The target is the medium/long-chain acyl-CoA thioesterase YigI from Gammaproteobacteria.

Target sequence: MTERRKAQEAATLDNPFIELIGARLTEWEQGRCAWTLDVQPQHLNTQGSLHGGVMATLLDVACGYSGFYLATDDSQARAATISLTIHYMAKASQGKLLARGQRTGGGRRIFFAEAELIDCSNDTVVATASGSFRLSDLSEKR

Starting binder sequence: SGSSAVSTLRPLRKHLATDAETIAKFRQLSAEIVASFRAQFGGGSEEDAEDEEELRRALAEDEEELRRELAQ

Modelled complex:
């Protein structure tokens, strides 16, 4: 319990773009994670709808964090995105978003994942994603 | 199965007319994924080469699963 929580905190601290967006990792376990975002004005495009790039960011981390959970005690394991395919399905403009990701396949250093972005106010799926990822230790190699 | 590459096709399957079209689209997506890996990581290290081979093998396994699913 304590070791899992410490690893989760360390992993999120190394992701300043996600901190800038304001997204929070709320669940993280083997092969699965969940992120939330409280929509703010800076997340909206000029038409008042959630920016496609913000949605992509949430889906990307939901996919990527589903492929590593038990980062080793002495490593800085990271998921690098090889590909991410997103289907935008509905608009959202306010409230809480939930991005849920799960690993769907792969091996030791290559994995596949999928994610859904949900508008919590009405339980609508606003976008879905699937992608491929490479696990690496960012401090040693890129 | 639930593999990522087959999942990418899930929203498109109702728009594809034949099994051959579905396989062709999967192969196209697989080629794009490998090309993206090479563009990002194709620096020539032994580790990069090993990871590319793992990616290709995983995509080939997904294609075989897709072919079996379509044969049902």
């Amino acid at each position: 319990m304590t070791e899992r929580r410490k690893a989760q905190e360390a992993a999120t601290l190394d992701n300043p773009f996600i901190e800038l967006i304001g997204a929070r990792l709320t669940e993280w376990e083997q092969g699965r994670c969940a992120w939330t975002l409280d929509v703010q004005p800076q997340h909206l495009n000029t038409q008042g709808s959630l920016h496609g790039g913000v949605m992509a960011t949430l889906l990307d981390v939901a996919c990527g964090y589903s492929g590593f959970y038990l980062a080793t005690d002495d490593s800085q394991a990271r998921a690098a995105t090889i590909s991410l395919t997103i289907h935008y399905m509905a608009k959202a403009s306010q409230g809480k978003l939930l991005a849920r990701g799960q690993r769907t396949g792969g091996g030791r250093r290559i994995f596949f994942a999928e994610a859904e972005l949900i508008d919590c106010s009405n339980d609508t799926v606003v976008a879905t994603a699937s992608g491929s990822f490479r696990l690496s230790d960012l401090s040693e190699k890129r | 199965s639930g593999s990522s590459a087959v999942s990418t096709l899930r929203p498109l399957r109702k728009h594809l007319a034949t099994d051959a079209e579905t396989i062709a689209k999967f192969r196209q997506l697989s080629a794009e994924i490998v090309a993206s890996f090479r563009a990002q990581f194709g620096g020539g290290s032994e580790e990069d080469a090993e990871d590319e081979e793992e990616l290709r093998r995983a995509l080939a396994e997904d294609e075989e699963e897709l072919r079996r699913e379509l044969a049902q």

All structures here are computed, and each outcome comes from comparing predicted interfaces, not from measurement.

In the binder's third-turn-free opening stretch of helix 1, Thr8 rests against the target's Thr85 and hydrogen-bonds to its Ser130. What follows from changing Thr8 to Val?

Prediction: The variant scores about level with the starting design, which remains the parent sequence. Valine has threonine's shape without the hydroxyl, and here it makes no lasting contact with the target. The hydrogen bond from binder Ser7 to target Glu114 also disappears, so these polar contacts seem to contribute little.

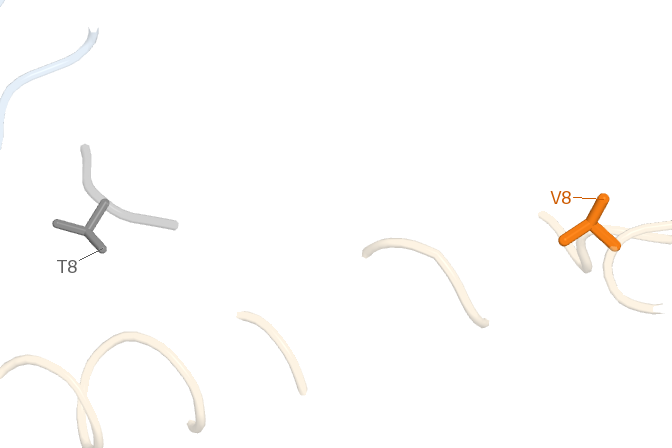
Thr8 to Val, with the old binder laid onto the new pose, the old side chain gray and the new one orange; target residues, blue in close-ups, are too distant to be drawn here. Only one of the repeated predictions is pictured each time, with dashes for its possible hydrogen bonds; the discussion ignores those that don't recur across predictions.

Binder Glu54, in helix 3, lies against the target's Gly107 and Ile110 and hydrogen-bonds to the backbone of its Arg108, Arg109 and Ile110. How does Glu54 to Met fare?

Prediction: It is predicted to bind far worse, and the model cannot place the binder with confidence. A carboxylate can accept hydrogen bonds from a loop's backbone NH groups. Methionine is similar in length but is a poor acceptor, which probably leaves this target loop without its partner.

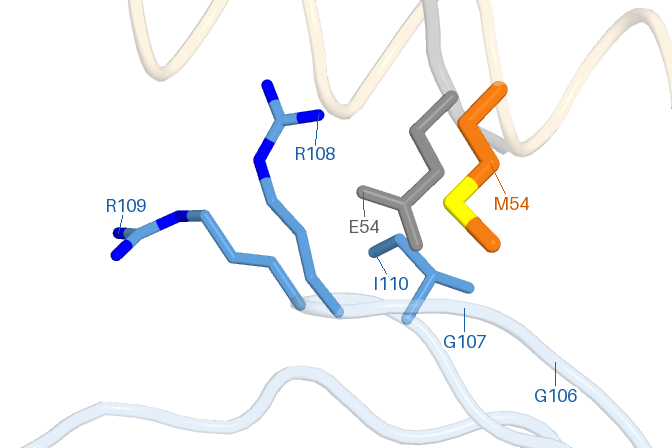
Glu54 to Met, with target residues Gly106, Gly107, Arg108, Arg109 and Ile110.

One turn earlier, binder Asp51 sits against the target's Arg109 and Arg134 and forms salt bridges with them. What is the effect of Asp51 to Tyr?

Prediction: The variant scores far below the parent sequence, and no reliable binding arrangement emerges. The likely reason is that a small acid suits the space between these arginines, whereas a bulky neutral ring gives up the charge pairing and may crowd them.

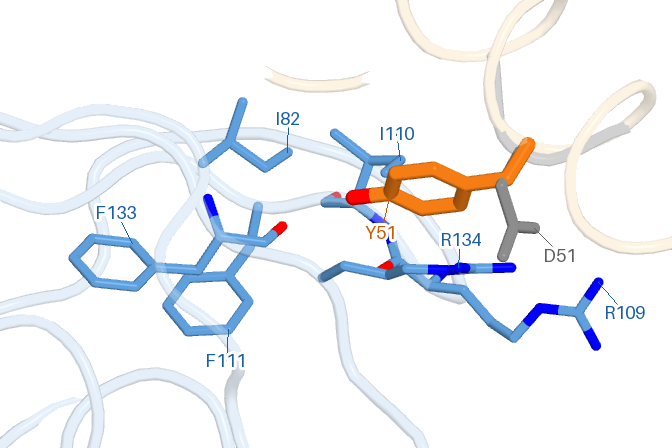
Asp51 to Tyr, laid onto the earlier design's pose, with target residues including Arg109, Ile110 and Arg134.

Suppose binder Glu54, which hydrogen-bonds to the target backbone from Arg108 to Ile110, takes the opposite charge. What does Glu54 to Arg do?

Prediction: It makes a poorer predicted binder, with an uncertain position on the target. Arginine cannot accept hydrogen bonds from those backbone groups. Repulsion from the target's arginines is possible, but neutral methionine fares worse still, so the missing carboxylate is the simpler explanation.

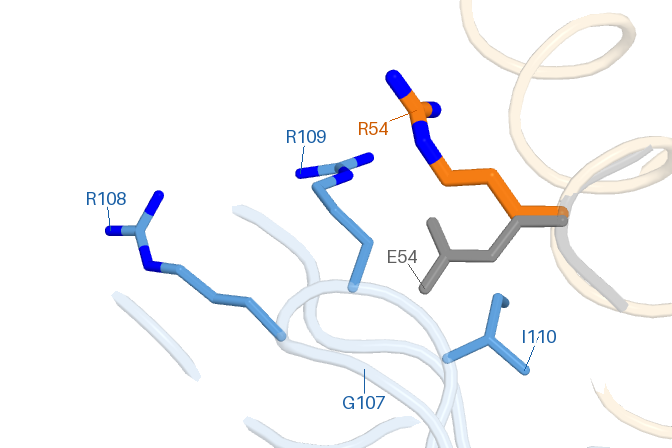
Glu54 to Arg, beside the target's Gly107, Arg108, Arg109 and Ile110.

Further along helix 3, the methyl group of binder Ala58 touches the target's Phe112. What happens with Ala58 to Leu?

Prediction: This variant is predicted to bind far better and becomes the parent sequence. Leu58 reaches the target's Gly106 and Ile110 as well as Phe112. Binder Ala5 also comes against Phe112, and binder Glu54 against target Arg108. Leucine probably fills a nonpolar space that alanine leaves open, with the target's glycine allowing a close approach.

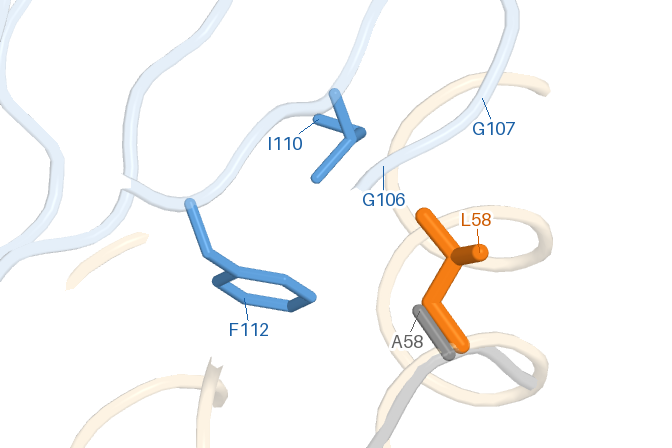
Ala58 to Leu, with target residues Gly106, Gly107, Ile110 and Phe112.

With Leu58 in place, binder Thr8 leans on the target's Thr85. How does Thr8 to Val compare in this setting?

Prediction: The two score about the same, and Thr8 stays. Val8 lies against target Ser130 instead, while binder Ser4 loses touch with the target's Thr104, Gly105 and Phe112. In both backgrounds, the hydroxyl at position 8 appears dispensable.

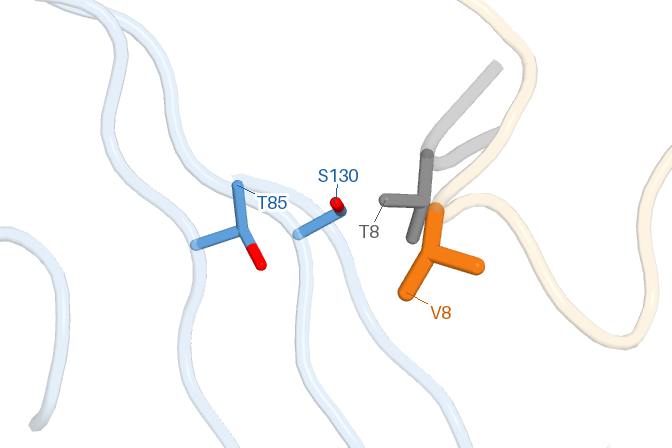
Thr8 to Val, near the target's Thr85 and Ser130.

Binder Arg10, in helix 1, forms a salt bridge with the target's Glu114. What comes of Arg10 to Lys?

Prediction: By the model, the variant is about as likely to bind as the parent sequence, which is retained. Lys10 only grazes Glu114. The backbone of binder Gly2 gains a hydrogen bond to target Thr104, and binder Ser7 meets Glu114, while binder Ser4 leaves the target's Thr104, Gly105 and Phe112. Either the salt bridge matters little or these shifts compensate for it.

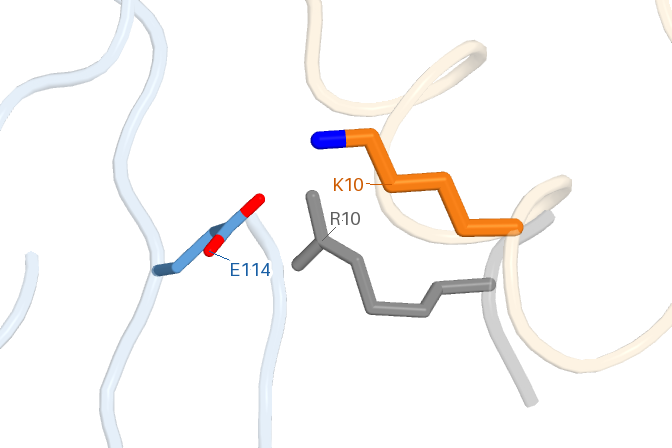
Arg10 to Lys, with the target's Glu114.

In helix 2, the ring of binder Phe37 lies against the target's Ile82 and Arg134. Where does Phe37 to Glu leave the design?

Prediction: It is far less likely to bind, by the model, which finds no convincing placement for it. Although an acid might seem a natural partner for Arg134, this site probably needs a nonpolar surface to cover Ile82 and the arginine's hydrocarbon stem. Burying a charge there would be costly.

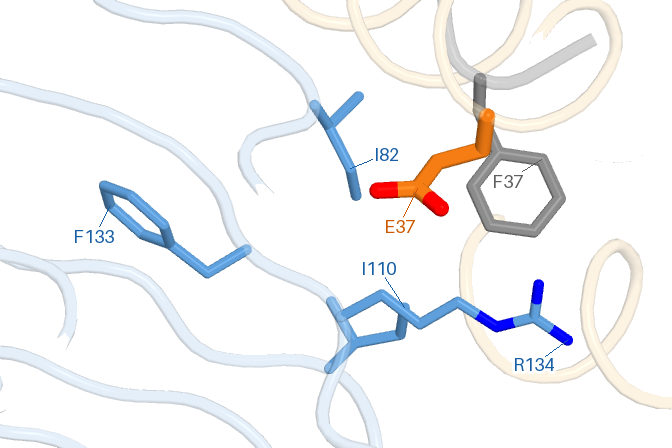
Phe37 to Glu, laid onto the earlier design's pose, with target residues Ile82, Ile110, Phe133 and Arg134.

Changing binder Phe37 to Tyr adds a hydroxyl to the ring that meets the target's Ile82 and Arg134. How does this variant score?

Prediction: It scores below the parent sequence. Tyr37 touches the same target residues, though binder Ser4 loses contact with the target's Thr104 and Gly105. The ring's contacts do not explain the drop; one possibility is that the hydroxyl is partly buried without a hydrogen-bond partner.

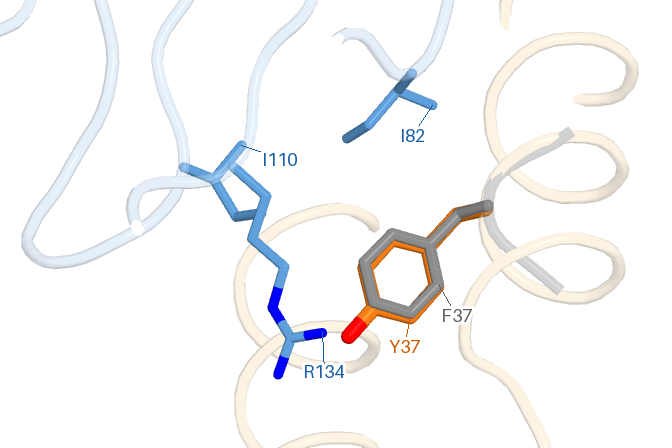
Phe37 to Tyr, beside the target's Ile82, Ile110 and Arg134.

Binder Ile33, also in helix 2, makes only light contact with the target's Ile82, Ser83 and Ser132. What does Ile33 to Ala do?

Prediction: The variant is predicted to bind worse. Ala33 keeps the same faint contacts, while binder Ser4 comes away from the target's Thr104, Gly105 and Phe112. That loss also occurs in variants that score level, so it is an unlikely cause. Isoleucine's bulk may instead support the binder's own helices or neighbouring Phe37.

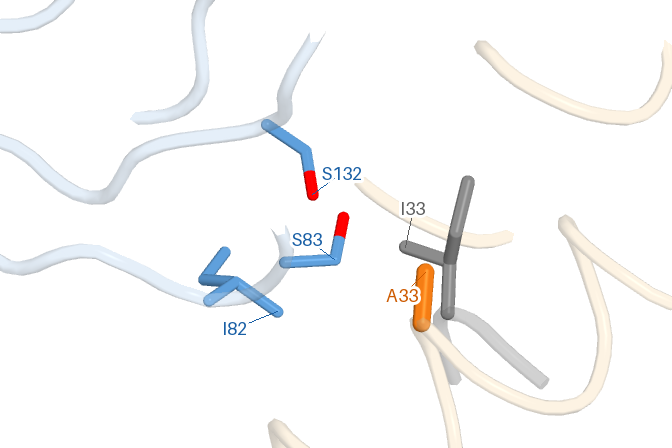
Ile33 to Ala, with target residues Ile82, Ser83 and Ser132.

Binder Ala17 sits in a loop with no regular target contact, and binder Asp62, in helix 3, just brushes the target's Phe112. What results from Ala17 to Lys together with Asp62 to Gly?

Prediction: The pair gives a better predicted binder, and both changes enter the parent sequence. Neither new residue holds a contact with the target. Binder Ser7 now hydrogen-bonds to target Thr104 and rests against it and target Glu114, while binder Ser4 leaves Thr104 and Phe112. Removing an acid near a hydrophobic patch might help, as might a small adjustment of the binder's fold, but neither change can be credited alone.

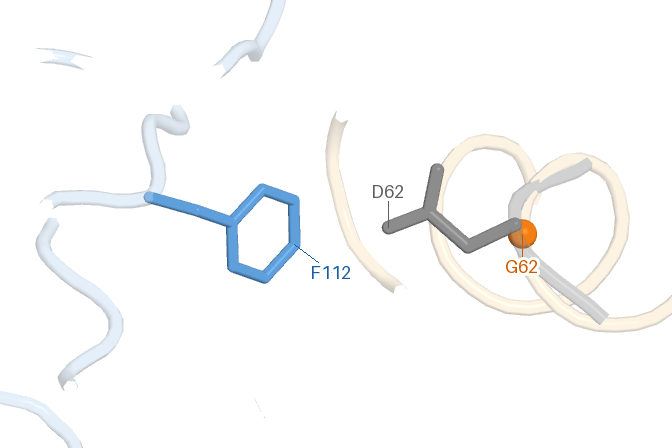
Asp62 to Gly, with the target's Phe112.

Binder Phe37 covers the target's Ile82 and Arg134, while binder Glu54 touches the target's Gly107, Arg108 and Ile110 and hydrogen-bonds to the backbone there. What if Phe37 to Ile is combined with Glu54 to Lys?

Prediction: The variant scores far below the parent sequence and has no trustworthy modelled pose. Lysine cannot replace the carboxylate's hydrogen bonds, and isoleucine lacks the flat face of the ring. Either could contribute, given the other variants at these positions, but their shares cannot be separated.

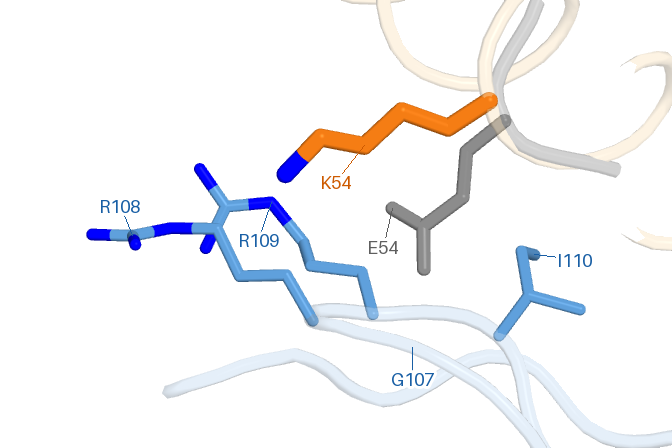
Glu54 to Lys, laid onto the earlier design's pose, with target residues Gly107, Arg108, Arg109 and Ile110.

In helix 1, binder Ser7 hydrogen-bonds to target Thr104, touches it and target Glu114, and bonds through its backbone to target Ser130. What is the effect of Ser7 to Thr?

Prediction: Predicted binding is essentially unchanged, and Ser7 stays. Thr7 preserves the hydrogen bonds and the contact with Thr104, but no longer rests on Glu114. Either small hydroxyl-bearing side chain seems able to serve here.

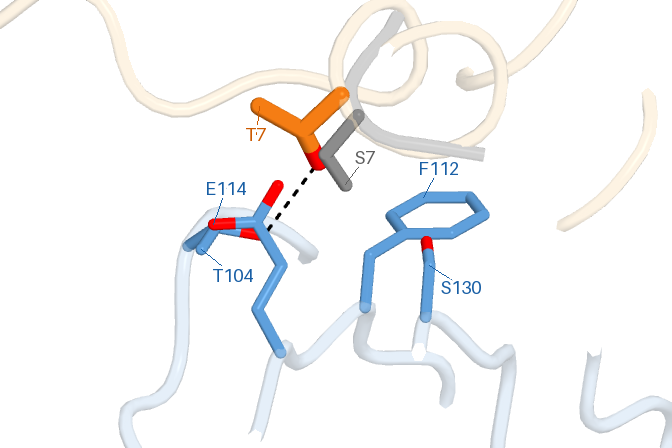
Ser7 to Thr, with the target's Thr104, Phe112, Glu114 and Ser130.

Binder Leu12, later in helix 1, only skims the target's His87. How does Leu12 to Tyr fare?

Prediction: It scores above the parent sequence and is carried forward. Tyr12 lightly touches target Thr85, and binder Pro11 loses its contact with His87. These sparse contacts do not account for the gain, although the larger ring may alter how helix 1 sits on the target's strands.

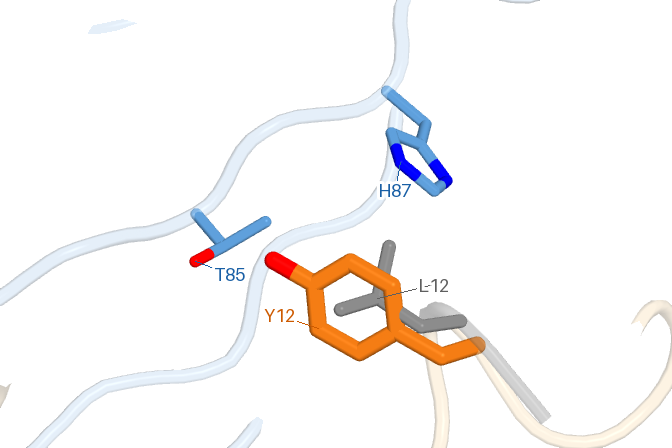
Leu12 to Tyr, near the target's Thr85 and His87.

In the binder's N-terminal loop, Gly2 has no persistent target contact and Ser3 grazes the target's Gly105 and Gly106. What follows from Gly2 to Ser along with Ser3 to Ala?

Prediction: The variant is on a par with the parent sequence, and neither change is kept. Ser2 also lacks a stable contact, and Ala3 just reaches target Thr104. This end of the chain probably carries little of the interface.

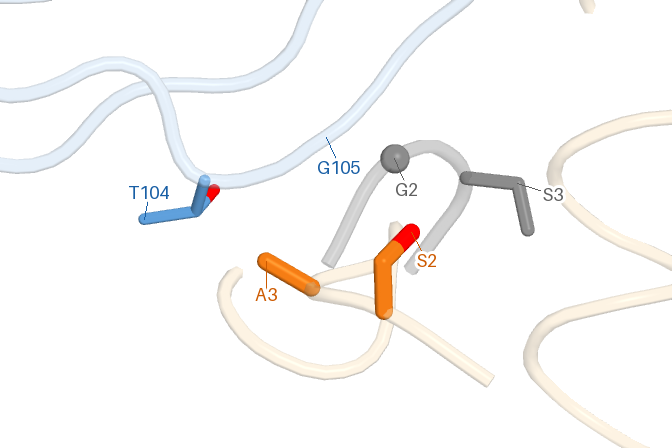
Ser3 to Ala and Gly2 to Ser, with the old binder laid onto the new pose, beside the target's Thr104 and Gly105.

Binder Glu54 still lies along the target's Gly107, Arg108 and Ile110, hydrogen-bonding to the backbone from Arg108 to Ile110. What happens with Glu54 to Phe?

Prediction: The variant is less likely to bind, by the model. Phe54 rests against Gly107 and Ile110, but the backbone hydrogen bonds are gone. Nonpolar contact apparently cannot make up for the carboxylate, in keeping with the other replacements at this position.

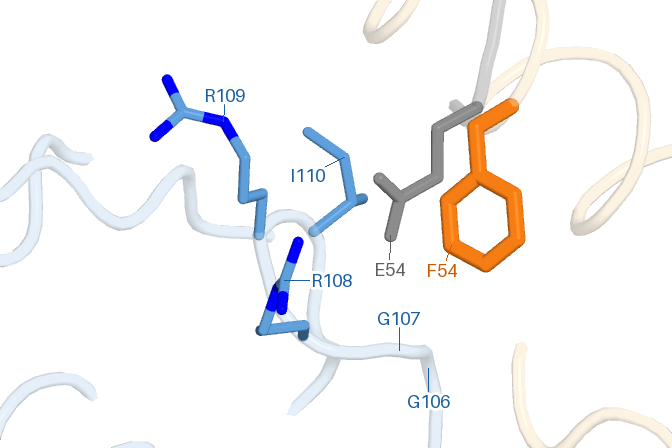
Glu54 to Phe, with target residues Gly106, Gly107, Arg108, Arg109 and Ile110.

Binder Tyr12 makes glancing contact with the target's Thr85. What does Tyr12 to Phe, which removes its hydroxyl, do?

Prediction: The two are comparable predicted binders, so Tyr12 remains. Phe12 settles more fully against Thr85 without a clear benefit. This suggests that tyrosine's advantage over leucine comes from the aromatic ring.

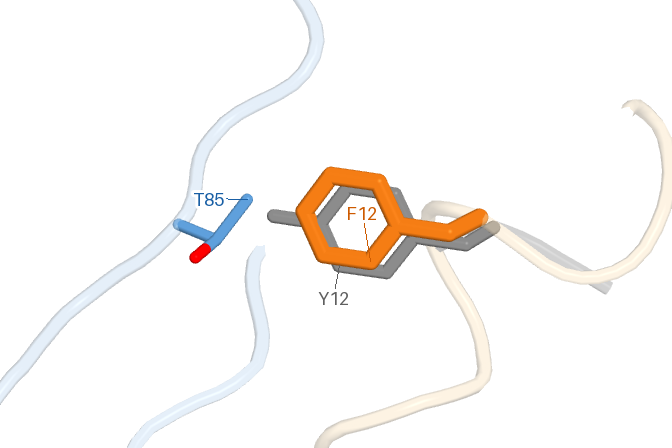
Tyr12 to Phe, beside the target's Thr85.

Binder Ser36, in helix 2, sits just within reach of the target's Ile82. How does Ser36 to Ala compare?

Prediction: It scores about the same and is not adopted. Ala36 has the same marginal contact, and the backbone of binder Ser4 gains a hydrogen bond to the backbone of target Thr104. The hydroxyl at position 36 seems unnecessary at this edge of the interface.

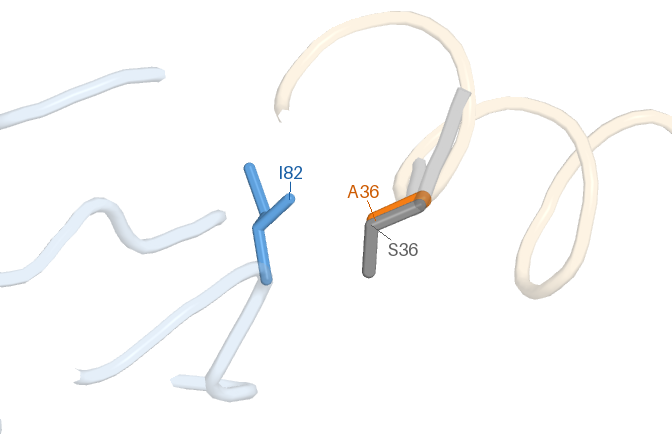
Ser36 to Ala, with the target's Ile82.

At the start of helix 1, binder Ala5 touches the target's Phe112. What comes of Ala5 to Ile?

Prediction: The variant is predicted to bind worse. Ile5 reaches target Gly105 as well as Phe112, and binder Ser4 gains a backbone hydrogen bond with target Thr104. However, binder Ser7 loses its backbone bond to target Ser130, binder Thr8 leaves Phe112, and binder Pro11 moves from the target's Thr85 to its His87. The branched side chain probably nudges helix 1 out of a position that alanine allows.

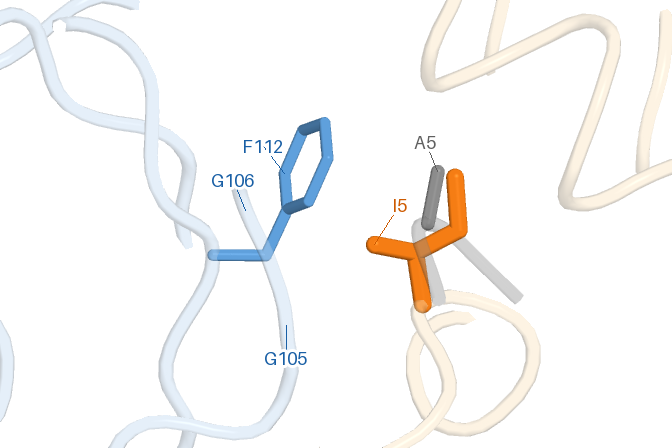
Ala5 to Ile, with target residues Gly105, Gly106 and Phe112.

The best design overall carries Leu12 to Tyr, Ala17 to Lys, Ala58 to Leu and Asp62 to Gly. It is predicted to bind far better than the starting design, and its interface is modelled with confidence.

Final binder sequence: SGSSAVSTLRPYRKHLKTDAETIAKFRQLSAEIVASFRAQFGGGSEEDAEDEEELRRLLAEGEEELRRELAQ

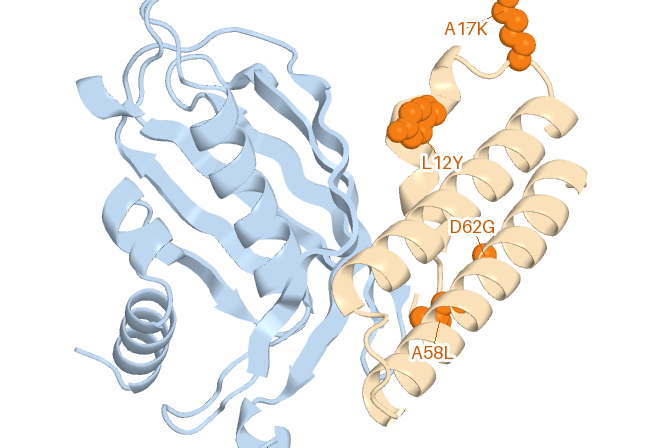
The whole final complex, with the target pale blue, the binder pale orange and the side chains that differ from the start as orange spheres.

The predictions favor a binder that brings acids to the target's arginines and adjoining loop, and nonpolar side chains to its exposed strands. On helix 3, they favor Asp51 between the target's Arg109 and Arg134, and Glu54 against the target backbone from Arg108 to Ile110. Binder Asp48 and Glu50 add salt bridges, though neither is varied here. Leucine is strongly preferred to alanine at binder position 58, where it joins Leu55 and Leu59 over the target's Ile110 and Phe112 patch.

On helix 2, the predictions favor Phe37 against the target's Ile82 and Arg134, with the bulk of binder Ile33 nearby. On helix 1, they favor a small residue at position 5 and an aromatic ring at 12, while tolerating conservative changes at 7, 8 and 10. Binder Lys17 and Gly62 are supported only as a pair. The changes to avoid, by the model, are removing the acid at binder position 51 or 54, adding polarity at 37, trimming 33 to alanine and crowding position 5.